# Shaping a Minibinder Against a YbjN Domain

A tryptophan presents its broad ring from a strand of the target, a YbjN domain-containing protein from Actinomycetes. A 70-residue minibinder lays its second helix across this ring, while its third helix meets a nonpolar patch among the target's helices.

Target sequence: MASNPAREAATEAITEAVAEAGLDMEVPREGSFLVTIPGTAKLKTLVWLEVGPHSLTLTSFFCRQPDENHGVFYRWLMQRSADMFGMAFTADEVGDVYLRGRLPLSGVTPEEVDRLLGCVLTYTDENFNAALERGFASAIRKEWAWRTERGHDTRNLRAFAHLAEQPE

Starting binder: MTEWEKKKFEETIEKLEKELEEAIEKGEEDSKLGKDLEMKLFMTKAAFKILEDDDNDLDGIIQFNPDDRE

Structure prediction before any mutation:
């Protein structure tokens, strides 16, 4: 890749911010960064950072397209996005949900990268369970039943125990 | 991780690898399509590793439809 001072500065800012936060990072190739952020509701949040010629793009997979309540589900995510800093919930061509943001390279500093990573974690963690209830209730009920029939562990489904008690 | 979930991850990764190889052969690795394929491939691999390390994660449900399970 040809040298570009703005892109080099962005790379340094990302590296500094991630190291300071103590987060795991992979560099699949020059200009592409995969950061793993531990959370609580969603145990791991994956953030892809791409340093382009003019901007930094942030992308984080949230969940696949919902099984049900598509209109309610996507409208709710749009409503959540209205107050988000620097990013929004988006759907790709098959309806899978990502948090995505973009900023010009001139705005990429260690402080701003740290802020954006904190936002991805916060917006993911605070919306994860509510999104699953809206779009995946049937899948959660089926998973609970499937595990129970086999004597498998249901601890990670405890936040959704009320769904197992509600007949469809 | 169940054997079904492992198989679904492996199948998805194989599909993405083939699609990325095709994009590279066409000189499209730096296009929107090629970049999205690469991102999805690496994120899927990372998700696979996470689920292998902690069976209590809900990533399987949000990654694959359990109706596909036998």
């Amino acid at each position: 890749m040809a040298s570009n001072p703005a892109r080099e500065a962005a790379t340094e800012a990302i590296t500094e911010a991630v190291a300071e936060a103590g987060l795991d990072m992979e560099v699949p190739r020059e200009g592409s960064f995969l950061v793993t952020i531990p959370g609580t509701a969603k145990l791991k949040t994956l953030v892809w950072l791409e340093v382009g010629p003019h901007s930094l793009t942030l992308t984080s997979f949230f969940c696949r397209q919902p099984d049900e309540n598509h209109g309610v589900f996507y409208r709710w995510l749009m409503q959540r996005s209205a107050d988000m800093f620097g990013m929004a919930f988006t759907a790709d061509e098959v309806g899978d949900v990502y948090l995505r943001g973009r900023l010009p390279l001139s705005g990429v500093t260690p402080e701003e990268v740290d802020r954006l990573l904190g936002c991805v974690l916060t917006y993911t963690d605070e919306n994860f369970n509510a999104a699953l209830e809206r779009g995946f209730a049937s899948a959660i009920r089926k998973e609970w039943a499937w595990r129970t029939e086999r004597g498998h562990d249901t601890r990670n489904l405890r936040a959704f125990a009320h769904l197992a008690e509600q007949p469809e | 991780m169940t054997e079904w979930e492992k198989k679904k991850f492996e199948e998805t990764i194989e599909k993405l690898e083939k699609e990325l190889e095709e994009a590279i052969e066409k000189g499209e690795e730096d296009s929107k399509l090629g970049k999205d394929l690469e991102m999805k491939l690496f994120m899927t691999k990372a998700a696979f590793k996470i689920l292998e390390d902690d069976d209590n994660d809900l990533d399987g449900i949000i990654q694959f439809n359990p109706d596909d399970r036998e």

All structures and effects on binding described here are computed, not measured. Each round mutates the template, meaning the best binder so far, and its mutations are carried forward only if predicted affinity rises.

## Helix 2 and the edges of helix 3

Round 1 combines Phe42→Tyr and Ala46→Arg in helix 2. Phe42 rests against target Pro28 and Trp48, and Ala46 against target Leu46. Predicted affinity holds steady. The tyrosine keeps the same partners, while the arginine adds salt bridges to target Asp24 and Glu26, a hydrogen bond to Thr36 and contact with Leu34. The cost of stripping water from these charges may cancel the gain.

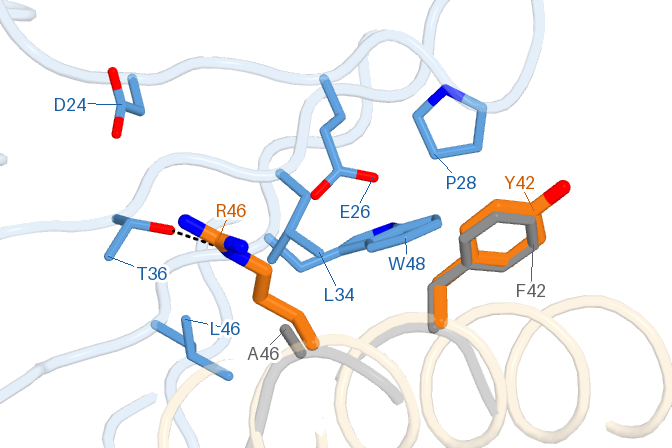
Ala46→Arg and Phe42→Tyr, with old side chains gray, new ones orange, and target residues including Asp24, Glu26 and Trp48 blue. Dashes in these pictures mark polar contacts in a single prediction; the description keeps to bonds found in a majority of the models.

Round 2 makes Met39→Phe and Arg69→Leu. Met39 lies on target Trp48 and Thr59, while Arg69, in the binder's tail, pairs with target Glu143 and touches Trp146. Predicted affinity falls sharply. The phenylalanine reaches target Tyr98, but binder Met43 loses target Trp48 and Ser60, and the leucine finds no stable partner. Crowding by the ring, the lost salt bridge or both could be responsible.

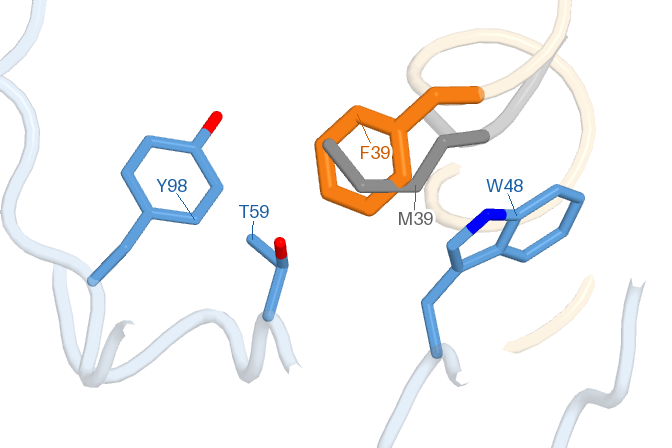
Met39→Phe beside target Trp48, Thr59 and Tyr98.

In round 3, Glu38→Asp shortens a salt-bridge partner of target Arg29, and Gln63→Trp enlarges a helix 3 residue that grazes target Phe61 and Arg64. There is little change in predicted affinity. The aspartate keeps the bridge and the tryptophan settles on Phe61, but binder Asp30 loses its own bridge to Arg29, perhaps offsetting the new packing.

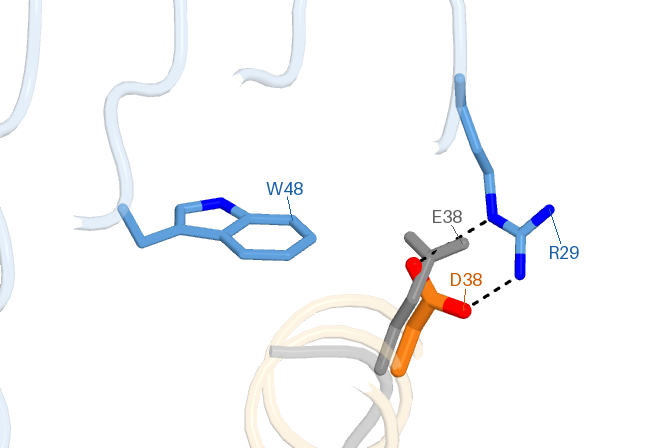
Glu38→Asp with target Arg29 and Trp48.

Round 4 tries Asp57→Gln, next to target Leu43, and Gln63→Leu, at the fringe of target Phe61. Predicted affinity stays level. The glutamine adds a backbone hydrogen bond with target Asn156 and the leucine leans on Phe61, contacts that may be too peripheral to matter.

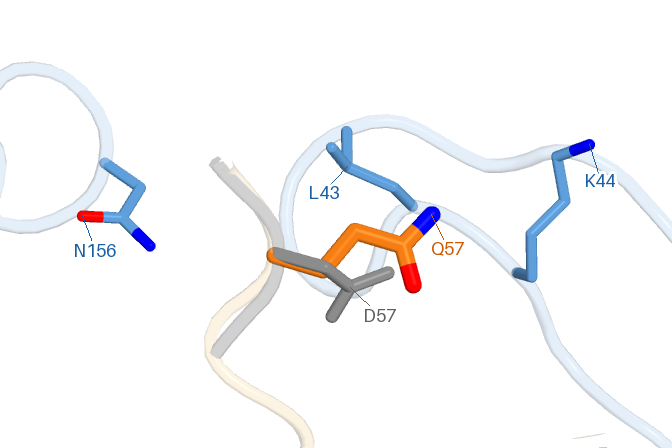
Asp57→Gln near target Leu43, Lys44 and Asn156.

Round 5 pairs Phe42→His, over target Pro28 and Trp48, with Asp57→Val, beside target Leu43. Predicted affinity rises, and both mutations enter the template. The histidine keeps the old ring's partners, whereas the valine leaves Leu43 for target Glu143, Arg147 and Leu157. Replacing an acid with a small nonpolar group plausibly lets helix 3 sit against Glu143, although neither mutation is tested alone.

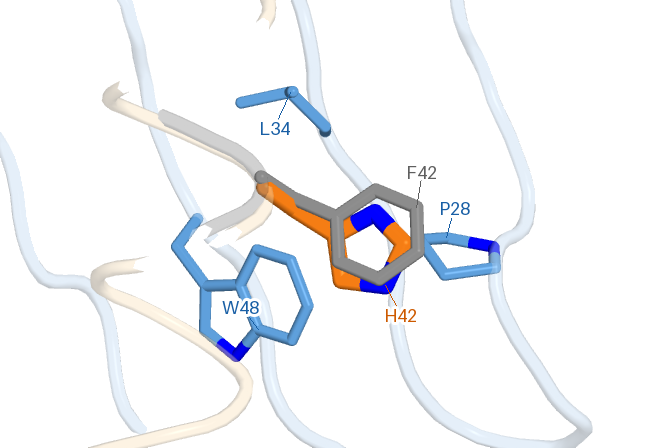
Phe42→His with target Pro28, Leu34 and Trp48.

## Helix 3 and its flanking loops

Round 6 introduces Lys32→Pro and Leu58→Ile. Lys32, in helix 2, has no lasting target contact, while Leu58 sits among target Phe128, Leu132, Leu157 and Phe160. Predicted affinity is essentially unchanged. The proline stays off the interface, and the isoleucine adds target Ile140. This pocket seems to accept either isomer.

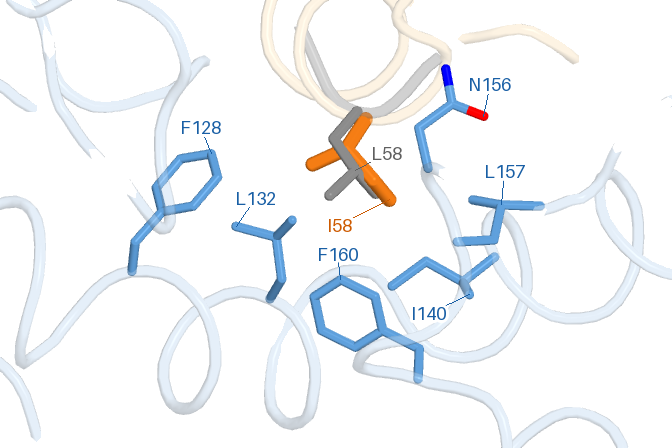
Leu58→Ile among target Phe128, Leu132, Ile140, Leu157 and Phe160.

Round 7 makes Ile62→Val and Phe64→Ile. Ile62 touches target Phe61, Cys63, Phe128 and Leu132 and shares a main-chain hydrogen bond with Arg64, which the binder's loop residue Phe64 only brushes. Predicted affinity scarcely moves. The valine trades Phe61 for target Phe136, and the new isoleucine forms a backbone hydrogen bond with Arg64. Small gains and losses probably balance.

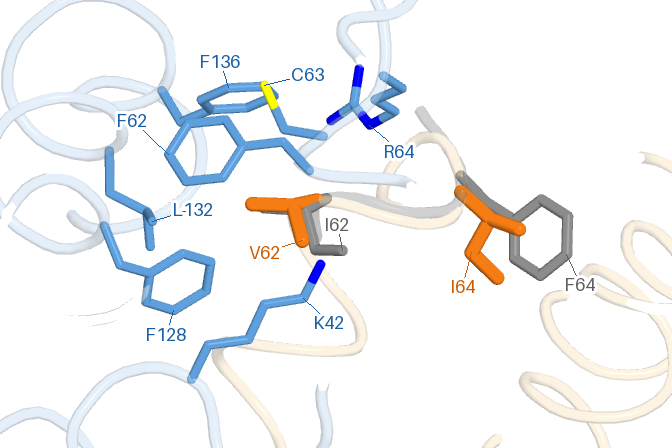
Ile62→Val and Phe64→Ile near target Cys63, Arg64, Phe128 and Phe136.

In round 8, Ile62→Val returns to that same pocket, now with Asn56→Asp, at a loop position touching target Leu43. Again predicted affinity holds. The valine gives up target Phe61, while the aspartate hydrogen-bonds to target Asn156 and the Leu43 backbone, which may compensate.

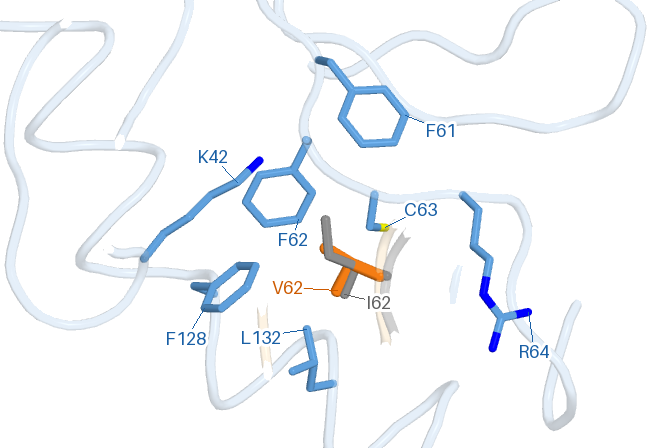
Ile62→Val with target Phe61, Cys63, Phe128 and Leu132.

Round 9 couples Leu58→Ile, in the pocket around target Leu132 and Phe160, with Pro66→Tyr, where the proline rests on target Ala139. The result is a rise in predicted affinity, so the template takes both. The isoleucine again adds target Ile140, and the tyrosine merely skims Glu143. Elsewhere, binder Lys35 gains a salt bridge to target Glu50, and binder Asn56 and Gln63 meet target Asn156 and Phe61, respectively. Since Leu58→Ile brings no gain alongside Lys32→Pro, freeing the loop from Pro66 may contribute, but the tyrosine's own contacts do not explain the result.

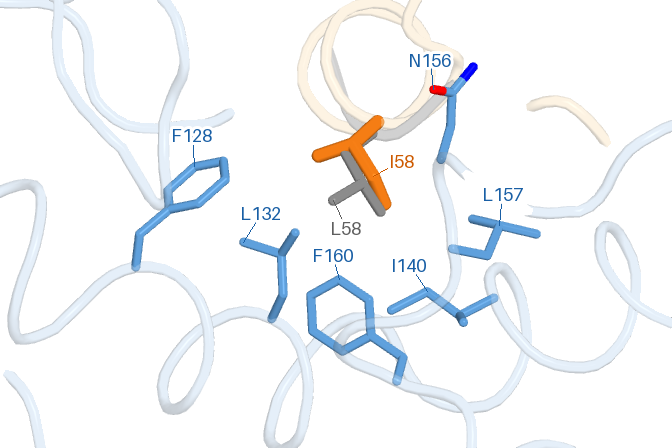
Leu58→Ile surrounded by target Phe128, Leu132, Ile140 and Phe160.

Round 10 tests Gln63→Ala and Phe64→Ile. In this template, Gln63 lies against target Phe61, and Phe64 has a backbone hydrogen bond with target Arg64. Predicted affinity falls. That bond survives, but the alanine no longer reaches Phe61, and the salt bridges from binder Lys35 and Asp67 to target Glu50 and Lys142 disappear. Together the mutations may loosen the binder's seating.

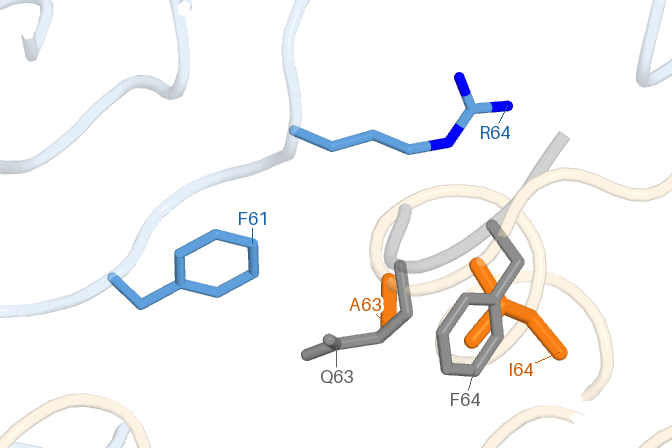
Gln63→Ala and Phe64→Ile beside target Phe61 and Arg64.

Round 11 repeats Asn56→Asp and Ile62→Val on the newer template, where Asn56 touches target Asn156 and Ile62 still reaches target Phe61. This time predicted affinity falls. The aspartate makes only glancing contact, without the hydrogen bonds of round 8, and both the valine and binder Gln63 lose Phe61. The lost packing apparently goes uncompensated, showing how the same mutations can fare differently in another background.

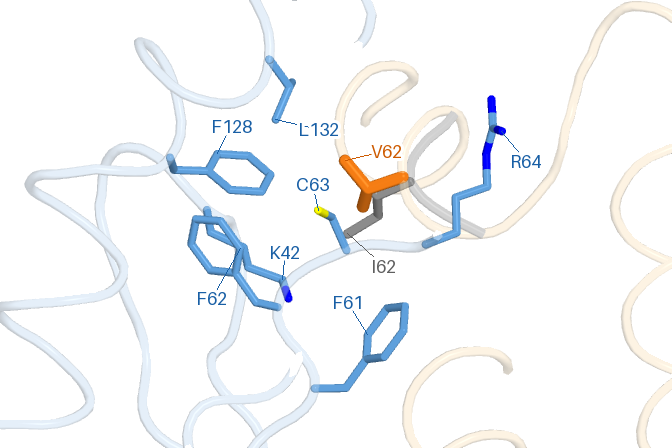
Ile62→Val near target Phe61, Cys63, Arg64 and Leu132.

## The target's Arg29 loop and nonpolar patch

Round 12 joins Glu38→Phe, at a salt bridge with target Arg29, to Gln63→Ala, at the contact with target Phe61. Predicted affinity remains about the same. The phenylalanine spreads over target Pro28, Arg29 and Trp48, and binder Glu29 replaces Asp30 in pairing with that arginine. New packing may make up for the lost bridges and the alanine's short reach.

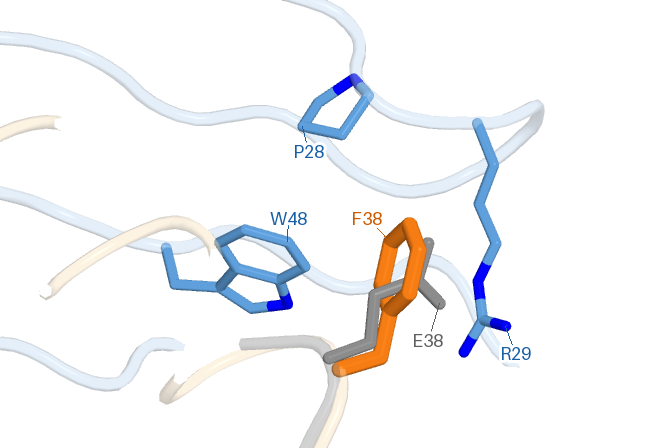
Glu38→Phe with target Pro28, Arg29 and Trp48.

Round 13 makes Asn56→Leu, beside target Asn156, and Ile62→Phe, in the pocket lined by target Phe61, Cys63, Phe128 and Leu132. A large fall in predicted affinity follows. The leucine moves to target Leu43, the ring exchanges Phe61 for Phe136, and binder Lys35 loses its salt bridge. Valine makes the same exchange harmlessly in round 7, so the ring's bulk or the loop mutation is a likelier cause.

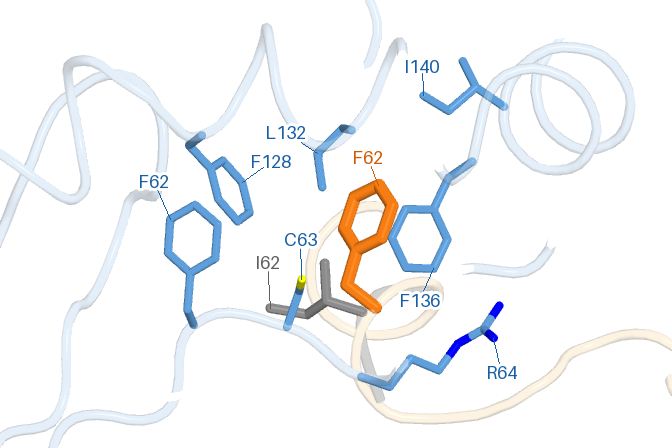
Ile62→Phe among target Cys63, Phe128, Leu132 and Phe136.

Round 14 combines Glu38→Asp, at the bridge to target Arg29, with Ile61→Gly. Ile61 rests on target Phe136 and has a backbone hydrogen bond with Arg64. Predicted affinity falls steeply. The aspartate keeps its bridge, but the glycine loses both interactions, and the binder shifts on the target. Because Glu38→Asp is tolerated in round 3, suspicion rests on glycine, which offers no side chain and tends to destabilize helices.

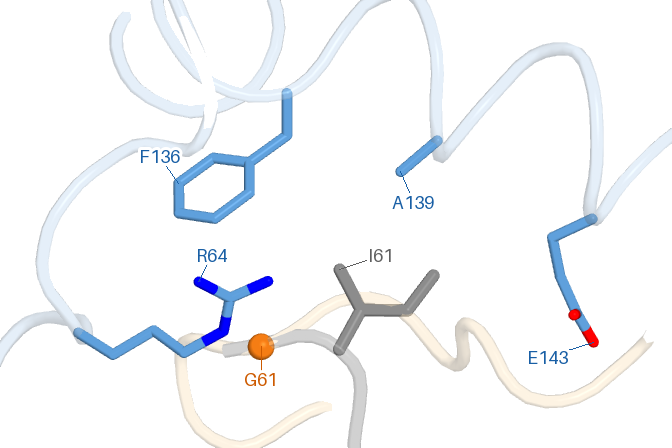
Ile61→Gly with target Arg64, Phe136, Ala139 and Glu143.

In round 15, Asp30→Glu lengthens a loop partner of target Arg29, and Ile62→Arg replaces the side chain lying on target Phe128 and Leu132. Predicted affinity falls. The glutamate preserves the salt bridge. The arginine hydrogen-bonds to the backbone of target Phe61 and Phe62 but loses Leu132, and those bonds probably cannot repay placing a charge in nonpolar surroundings.

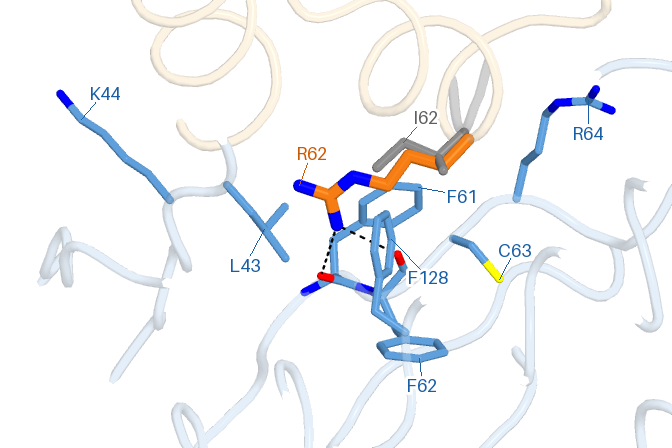
Ile62→Arg near target Phe61, Phe62, Cys63 and Phe128.

Round 16 makes Ile58→Phe, in the pocket spanning target Phe128 to Phe160, and Ile61→Ala, against target Phe136. Predicted affinity falls by a wide margin. The phenylalanine loses Phe128, and the alanine loses Phe136 despite keeping its backbone bond with target Arg64. As in round 14, binder Val57 parts from target Glu143. The shared pattern suggests that Ile61 helps seat helix 3, though the larger ring at position 58 may also cost something.

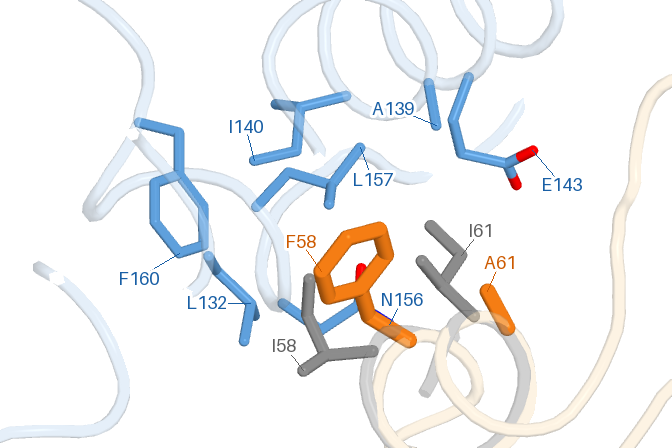
Ile58→Phe and Ile61→Ala with target Leu132, Ile140, Glu143 and Phe160.

## The whole interface

The best design is the template from round 9, carrying Phe42→His, Asp57→Val, Leu58→Ile and Pro66→Tyr. Its predicted affinity is far above that of the starting binder, and its interface is modelled with confidence.

Final binder: MTEWEKKKFEETIEKLEKELEEAIEKGEEDSKLGKDLEMKLHMTKAAFKILEDDDNVIDGIIQFNYDDRE

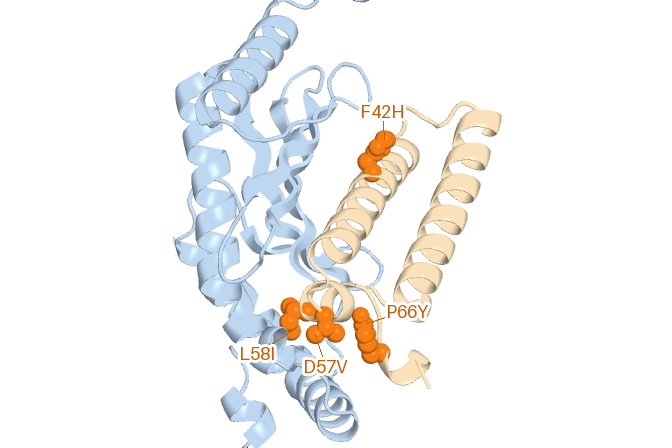
The final complex, with the target pale blue, the binder pale orange and the mutated side chains as orange spheres.

The predictions favor a helix 3 with medium-sized aliphatic side chains: Val57 near target Leu157, Ile58 in the pocket around target Leu132 and Phe160, Ile61 on target Phe136, and Ile62 against target Phe61 and Phe128. Backbone hydrogen bonds with target Arg64 accompany this packing. On helix 2, binder Met39, Met43 and a ring at position 42 cover target Trp48, while salt bridges to target Arg29, Glu50, Asp92, Glu93, Lys142 and Glu143 line the rim. The retained mutations arrive in pairs, so their individual contributions remain uncertain.

Designs fare worse in the predictions when they shrink binder Ile61, put an aromatic ring or a charge at position 62, or combine a ring at position 39 with the loss of Arg69. Extra polar contacts at the edge bring little predicted benefit, whereas a close nonpolar fit appears to matter most.